# Reshaping a minibinder for a molybdate-binding protein

The target was the molybdate ABC transporter substrate-binding protein from Vibrionales.

Target sequence: MLKKVITTSVISMLCISLNAQANVKIYSASSLTNVMNVLLAEFKTTSDTDVLPIYGGSSSLARQIERGAPADLFISANESWMQHLVKRGSVLQENVFPFTQNQLVLIAPKTSTLEPFAIEDIRDWQTNIGKGRLAIGNPQAVPAGIYARQTLQSLNVWNAMKSLTAPTSNVRMTLALVERGEAPLGIVYKTDALQSKNVQLITEFASTSHDPIRYPLAIVNTSPESLELAAFLQSEKAQEILIQFGFNSLAQ

Starting minibinder: MTELEAQFEAILDALDAYFEERGYGPFPPAESPEDMLEYLRSFVENGANDDEILEFIEAFEELIEEEQ

Predicted structure:
Amino acid sequence: MLKKVITTSVISMLCISLNAQANVKIYSASSLTNVMNVLLAEFKTTSDTDVLPIYGGSSSLARQIERGAPADLFISANESWMQHLVKRGSVLQENVFPFTQNQLVLIAPKTSTLEPFAIEDIRDWQTNIGKGRLAIGNPQAVPAGIYARQTLQSLNVWNAMKSLTAPTSNVRMTLALVERGEAPLGIVYKTDALQSKNVQLITEFASTSHDPIRYPLAIVNTSPESLELAAFLQSEKAQEILIQFGFNSLAQ
Amino acid sequence: MTELEAQFEAILDALDAYFEERGYGPFPPAESPEDMLEYLRSFVENGANDDEILEFIEAFEELIEEEQ
Repeated sequence: MLKKVITTSVISMLCISLNAQANVKIYSASSLTNVMNVLLAEFKTTSDTDVLPIYGGSSSLARQIERGAPADLFISANESWMQHLVKRGSVLQENVFPFTQNQLVLIAPKTSTLEPFAIEDIRDWQTNIGKGRLAIGNPQAVPAGIYARQTLQSLNVWNAMKSLTAPTSNVRMTLALVERGEAPLGIVYKTDALQSKNVQLITEFASTSHDPIRYPLAIVNTSPESLELAAFLQSEKAQEILIQFGFNSLAQ
Repeated sequence: MTELEAQFEAILDALDAYFEERGYGPFPPAESPEDMLEYLRSFVENGANDDEILEFIEAFEELIEEEQ
């Protein structure tokens, strides 16, 4: 009578690291896509760390992180979504750093003969607008338009100018109206102006004329690779690249 | 997560995708469908009218009705 031998199979769980490259996932505001691609290319010249950028709207990215998306770093287009993550416990406040800032500029079509004018003088505004309108984002709903209203209020010209505006649904539409010559003047971000070949910068508004346009950085996962990339993004080299794109230097 | 909370998050996911497609800036953090409805109505009333935004307004209105 053959006894059925119960063979106890020792299941050796061989932990095979199947091509798990230790990549750093940076979740970044989609408005930063162009500069971030350049920054990450520069980082690769001095580091073997593999980086995967994930671009999106800051509301979408922040909500994904809150739900457990595997972000190592996060760069928000604004403070409110970063502080939402801090409030919800996805990010520690001590791991939030300033990354860069933007500012508003006055633009005209590339073919315009306008020169910088006295931006505190409503008569100069009226003269340089002529029969046209000032293109801005909607001053009650569009972030760039809200900043534009703040700036014009700080110059004491908003009350006279508000009826002379051409409000738009977003800053890209504002830029397009000026590029096409459909508006003689517009207010956009400095970064938008420098990316266009069809506009010229007339003046930069003082960064104190509006609420700060900040892009905060969070270290979500404190791995050595995450810290290395975060240190690079805060480096003097990274700040030089950001300035070339029209972002403001963080005073050191 | 409740069924209503899951529906709210699903509408927000669709709104996120639409805002990204249009090049709108991120909408603000919201605690409730009522917060988003107020924001989107302001968006429309101030001349940023967009037919798709009206559909999102309707979706939040329906969600609020279901809460009651």

All structures and outcomes here came from a model's predictions, not from measurements.

## The first helix and the loop after it

The first mutant was E20Q+P29S. The binder's E20, in the first helix, lay against target G56 and hydrogen-bonded to the G57 backbone, while loop residue P29 rested on the target's S80, W81 and H84. The pair ranked far worse than the start. The model could not place this binder with confidence, so neither change could be singled out.

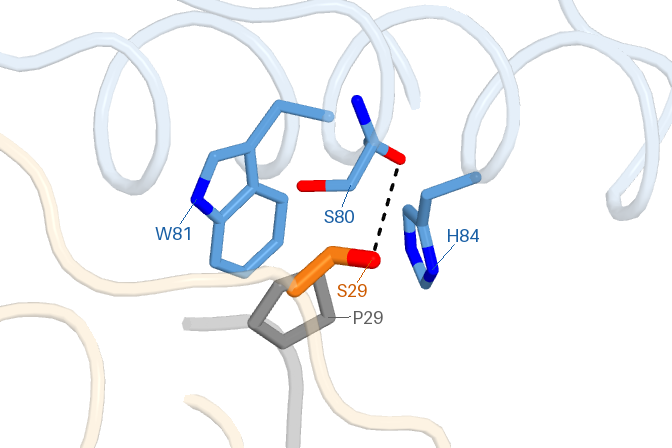
P29S beside target S80, W81 and H84, with the old side chain gray, the new one orange and the target's residues blue. Throughout, dashed lines are the polar contacts of just the one model drawn; some don't hold up in repeat predictions, and the text doesn't count them.

E20H+P26L replaced the same glutamate along with a loop proline that sat against target S58 and S59. The result was a large predicted loss. L26 reached the target's S58, N78 and W81, but H20 only grazed S30 and R172, and the first helix gave up bonds to S60, R63 and R67. A loosened helix may have been responsible.

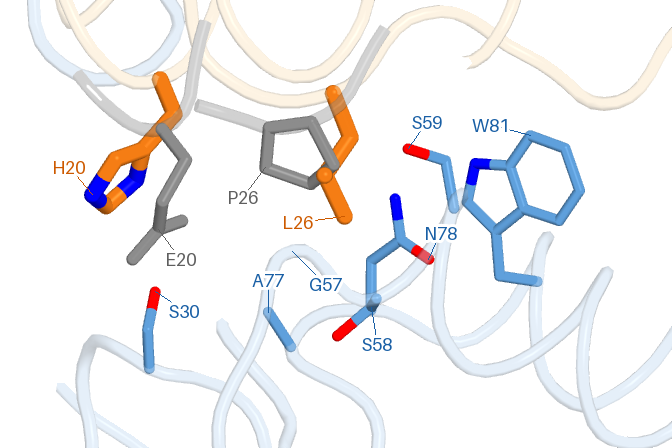
P26L and E20H, with target residues including S30, S58, N78 and W81.

P26D changed only the proline next to target S58 and S59. It ranked better and became the parent sequence. D26 stayed against S58 and hydrogen-bonded to both the S58 backbone and target N78. A short carboxylate can accept hydrogen bonds where a proline ring cannot, which probably suited this polar patch.

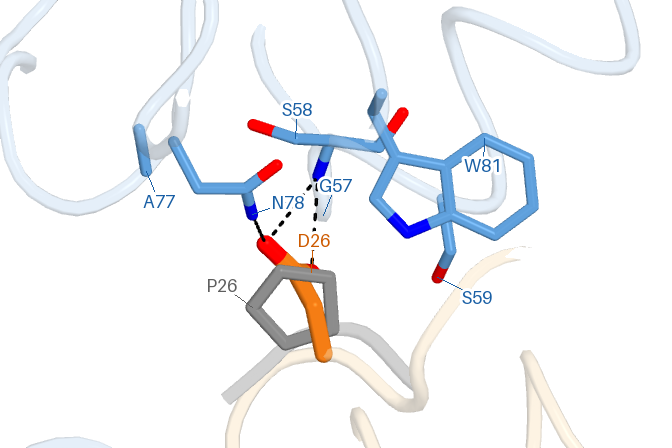
P26D among target G57, S58, S59, A77, N78 and W81.

D16S+F43I altered two helices. Binder D16 had hydrogen-bonded to target S59, touched S60 and formed a salt bridge with R63, while F43 met target A141 and bonded to N138 through its backbone. This mutant was predicted to bind worse. I43 still touched A141, but S16 hardly reached the aspartate's partners. Losing the salt bridge was a plausible cause, though F43I may have contributed.

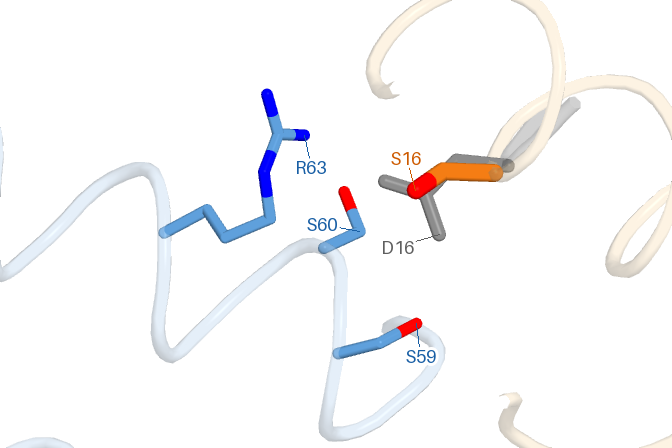
D16S facing target S59, S60 and R63.

L12F put an aromatic ring where a leucine had leaned on target R63. It ranked below the parent sequence. F12 kept that contact, and binder E20 even gained a hydrogen bond to target S30, so the contacts did not explain the loss.

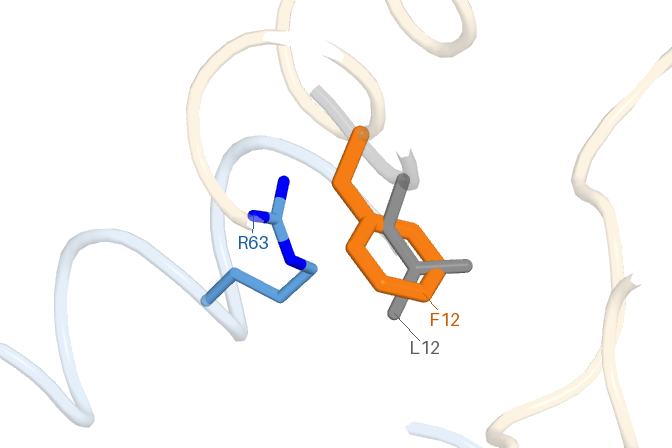
L12F next to target R63.

P29I exchanged the proline on the target's S80, W81 and H84 for a branched hydrophobic residue. By the model, this mutant was much less likely to bind. I29 touched the same residues, leaving no explanation in the contacts. Proline restricts the backbone, and the loop may have depended on that stiffness.

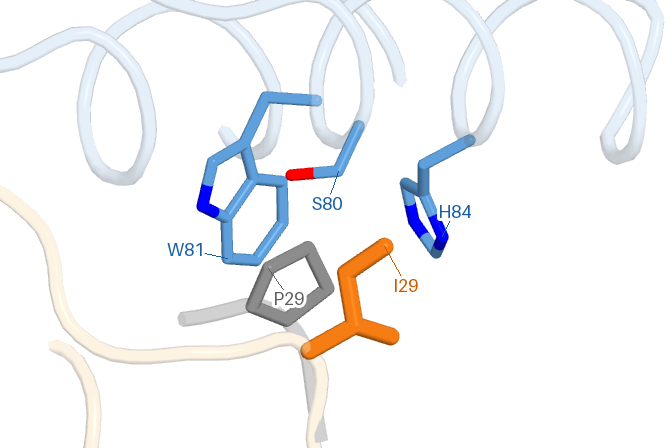
P29I against target S80, W81 and H84.

## The loops and the helices beside them

D26A+N46A trimmed both the aspartate bonded to target S58 and N78 and a second-helix asparagine that touched target Q140. A large predicted loss followed. A46 still met Q140, whereas A26 only brushed the target's S59 and W81. That pointed to the aspartate's missing hydrogen bonds, without ruling out a cost from N46A.

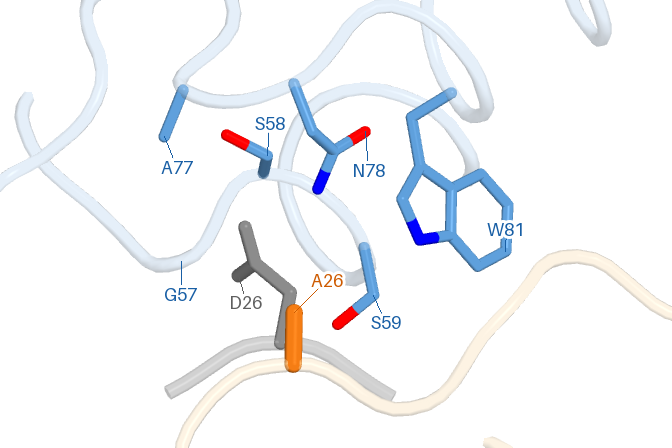
D26A, with target residues including S58, S59, N78 and W81.

In Y24Q+D26S, the same aspartate became serine, and a loop tyrosine lying on target S169 became glutamine. The mutant ranked worse. Q24 moved over to target N170, and S26 touched S58 and S59 without the former hydrogen bonds. A small neutral hydroxyl was perhaps no substitute for the carboxylate, although the two effects could not be separated.

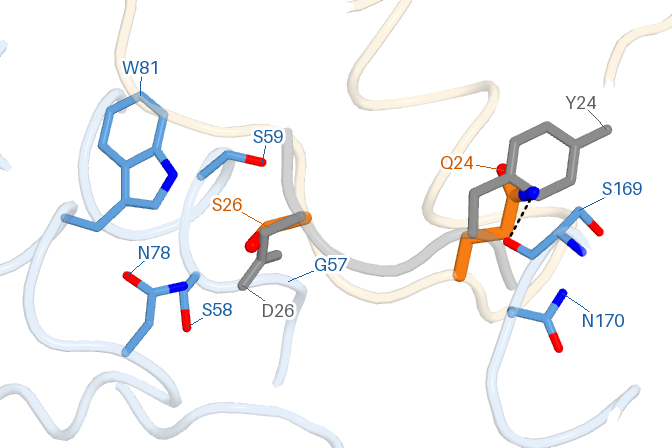
D26S and Y24Q, with target residues including S58, N78, S169 and N170.

L12W+N46S enlarged the leucine on target R63 and shortened the asparagine on target Q140. Predicted binding fell. W12 spanned the target's R63 and W81, and S46 added a hydrogen bond to N138, but binder F27 lost its packing against S59 and W81. The bulky indole may have crowded F27 out of place.

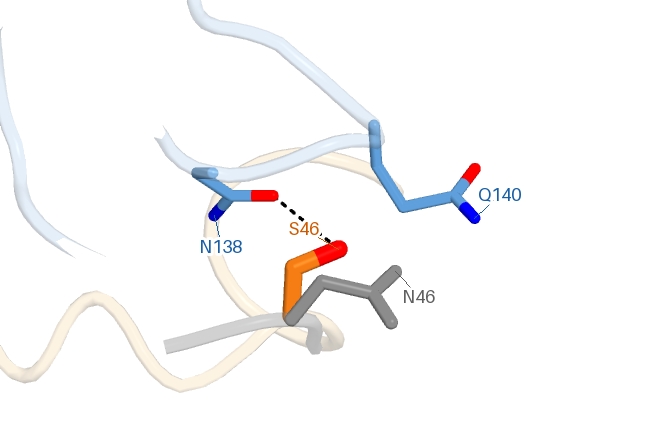
N46S beside target N138 and Q140.

Y24L+F27N removed two aromatic rings from the loop. Y24 had touched target S169, while F27 lay against S59 and W81 and also bonded to W81 through its backbone. The model judged this mutant less likely to bind. L24 still reached S169 and N27 preserved the backbone bond, so the vanished packing of the F27 ring was the likelier cause.

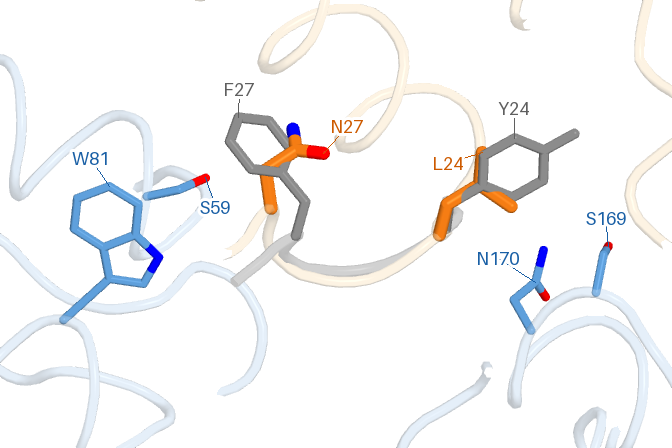
F27N and Y24L with target S59, W81, S169 and N170.

L12D+F43Y introduced a charge at the leucine touching target R63 and a hydroxyl on the phenylalanine by target A141 and N138. It ranked far below the parent sequence. No reliable arrangement of the complex emerged, so there were no contacts to interpret.

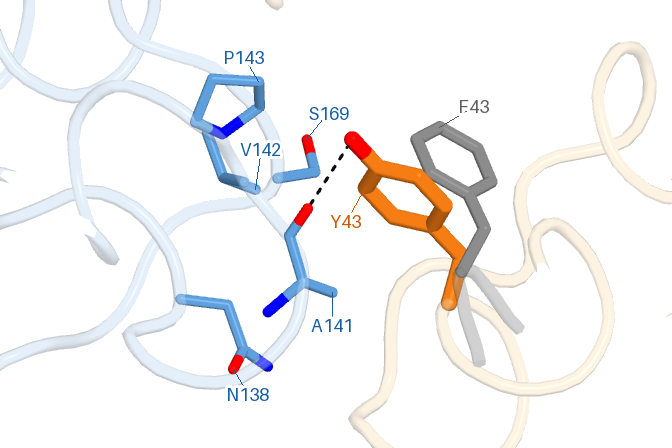
F43Y, with target residues including N138, A141 and S169.

Y24G+A48I stripped away the tyrosine side chain on target S169 and enlarged an alanine, just past the second helix, that scarcely reached target N138. This was a predicted gain, and both changes joined P26D in the parent sequence. I48 lay across the target's P167, T168 and S169, and the G24 backbone hydrogen-bonded to N170. Elsewhere, binder F27 reached target R63, and binder S42 engaged N138 and Q140. Isoleucine probably covered surface that alanine could not, while glycine may have let its loop settle closer, but neither change was tested alone.

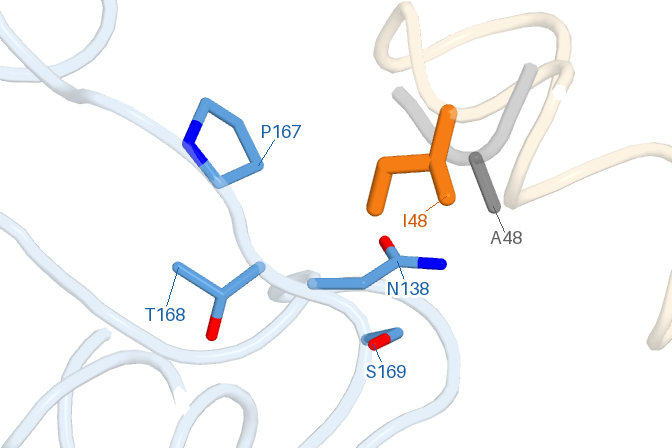
A48I with target N138, P167, T168 and S169.

G23L added a side chain to a loop glycine that was only faintly in contact with target R172. It was predicted to bind worse than the new parent sequence. L23 merely skimmed the target's S169 and N170. Although binder N46 and I48 gained contacts, F27 left target R63, Y39 left A141, and S42 lost its bond to N138. The loop may have needed a backbone shape that glycine adopts more easily.

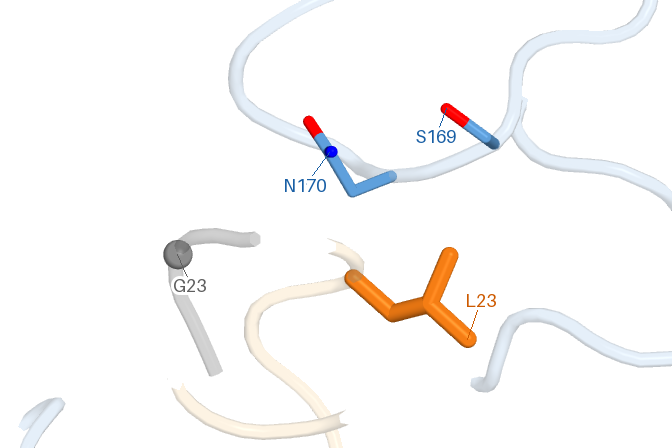
G23L near target S169 and N170, with the old binder laid onto the new pose.

F43Y alone modified the ring that now nestled against the target's A141, V142 and S169. The outcome was a predicted loss. Y43 hydrogen-bonded to the S169 backbone and, through its own backbone, to N138. However, it no longer touched V142, and binder S42 and E45 lost their bonds to target N138 and Q140. Making room for the hydroxyl seemingly cost the second helix more than it gained.

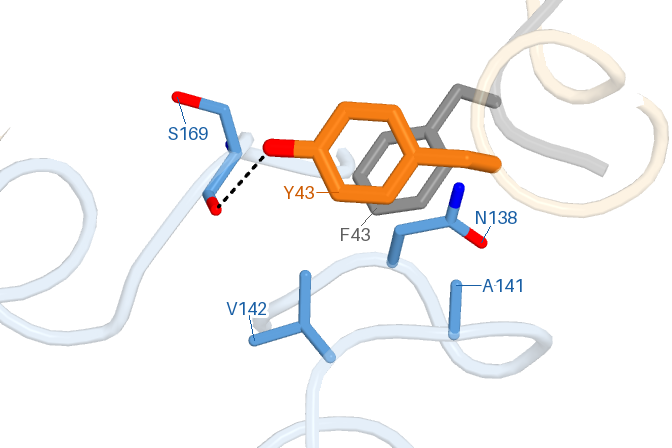
F43Y among target N138, A141, V142 and S169.

## Around the target's S59, R63 and A141

D26L swapped in a hydrophobic residue for the aspartate, which by now touched target G57 and S58 and hydrogen-bonded to the backbones of S58 and S59. It ranked worse. L26 spread over the target's S58, S59, N78, W81 and P143 but made none of those bonds. As the other substitutions here suggested, this site appeared to reward hydrogen bonding over broad contact.

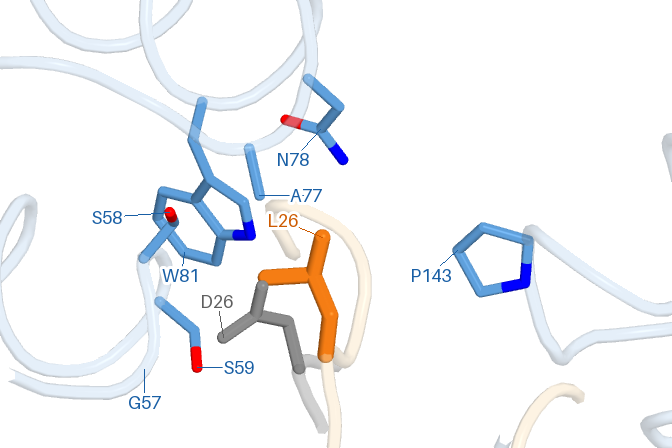
L26 replacing D26, with target residues including S58, S59, N78, W81 and P143.

L12D, this time alone, made the leucine against target R63 acidic. The mutant was predicted to bind far worse. D12 did form a salt bridge with R63, but the binder shifted, breaking the bridges from its D16 to R63 and from its D13 to target R67. The new acid probably competed with an established charge network. Since larger residues had also fared poorly, a medium-sized hydrophobic side chain seemed the best fit.

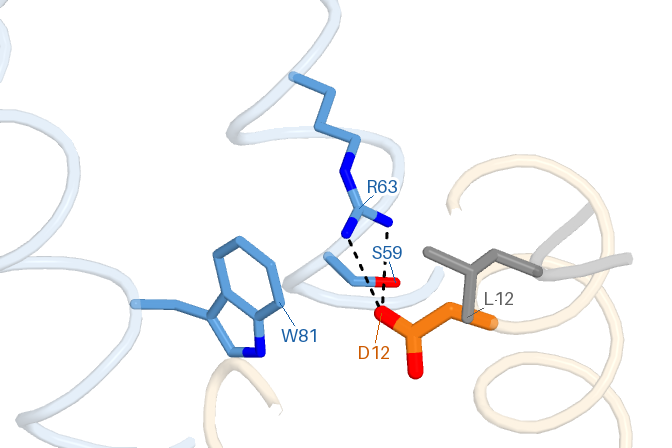
L12D with target S59, R63 and W81.

D16L replaced the aspartate that engaged the target's S59, S60 and R63 with a nonpolar residue of similar shape. The predicted loss was large. L16 touched only S59, binder D26 lost its bond to the S59 backbone, and binder F27 came away from S59 and R63. Together with the earlier serine, this suggested that the carboxylate anchored the first helix.

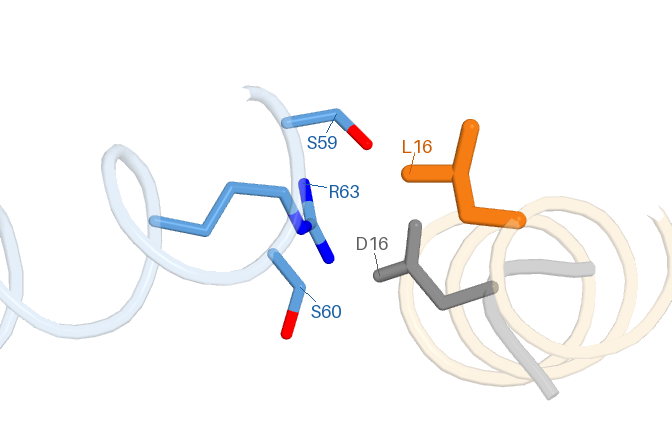
D16L facing target S59, S60 and R63.

F43Y+D51E combined the tyrosine at the ring touching target A141, V142 and S169 with a longer acid in the third helix, where D51 had no lasting target contact. It ranked worse than the parent sequence. E51 found no steady partner either, and Y43 again gained hydrogen bonds while binder S42 and E45 lost theirs. The resemblance to F43Y alone implicated the tyrosine.

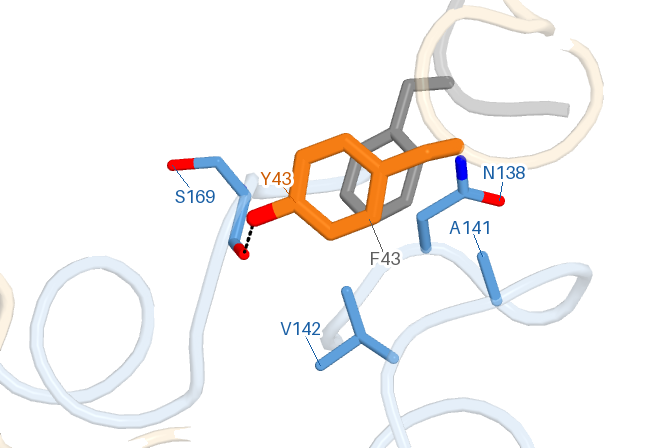
F43Y beside target N138, A141, V142 and S169.

## The whole interface

The best design carried Y24G+P26D+A48I. It ranked better than the start, and its interface was predicted with confidence.

Final sequence: MTELEAQFEAILDALDAYFEERGGGDFPPAESPEDMLEYLRSFVENGINDDEILEFIEAFEELIEEEQ

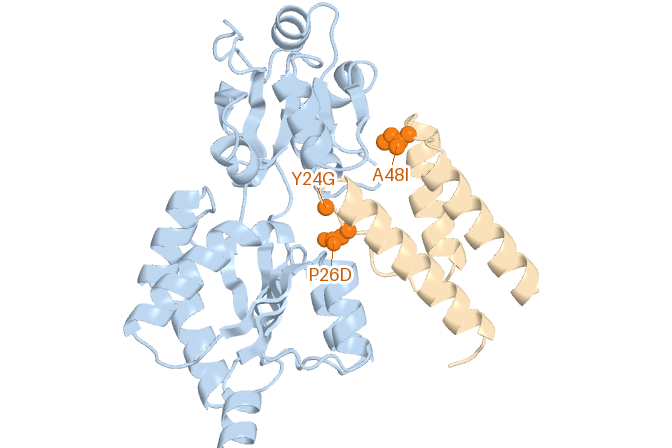
The final complex, with the target pale blue, the binder pale orange and the side chains that differ from the start as orange spheres.

The predictions favored an acidic first helix, with binder E9, D13 and D16 facing the target's R63 and R67, and a leucine at position 12 resting on R63. In the following loop, they favored an aspartate at 26 to bond with the backbone of target S58 and S59, a phenylalanine at 27 against W81, and a proline at 29 on S80, W81 and H84. Glycine was preferred to leucine at 23.

Farther along the binder, phenylalanine at 43 suited target A141, V142 and S169, while polar S42, E45 and N46 bonded to target N138 and Q140. An isoleucine at 48, covering target P167 to S169, was favored in combination with glycine at 24.

By the model, the things to avoid were charge or extra bulk at binder position 12, loss of the acids at 16 and 26, replacement of P29, and a hydroxyl on F43. Changing E20 also looked risky, though it was only tried alongside other changes. A new hydrogen bond or salt bridge often brought no predicted benefit when it displaced those of its neighbors.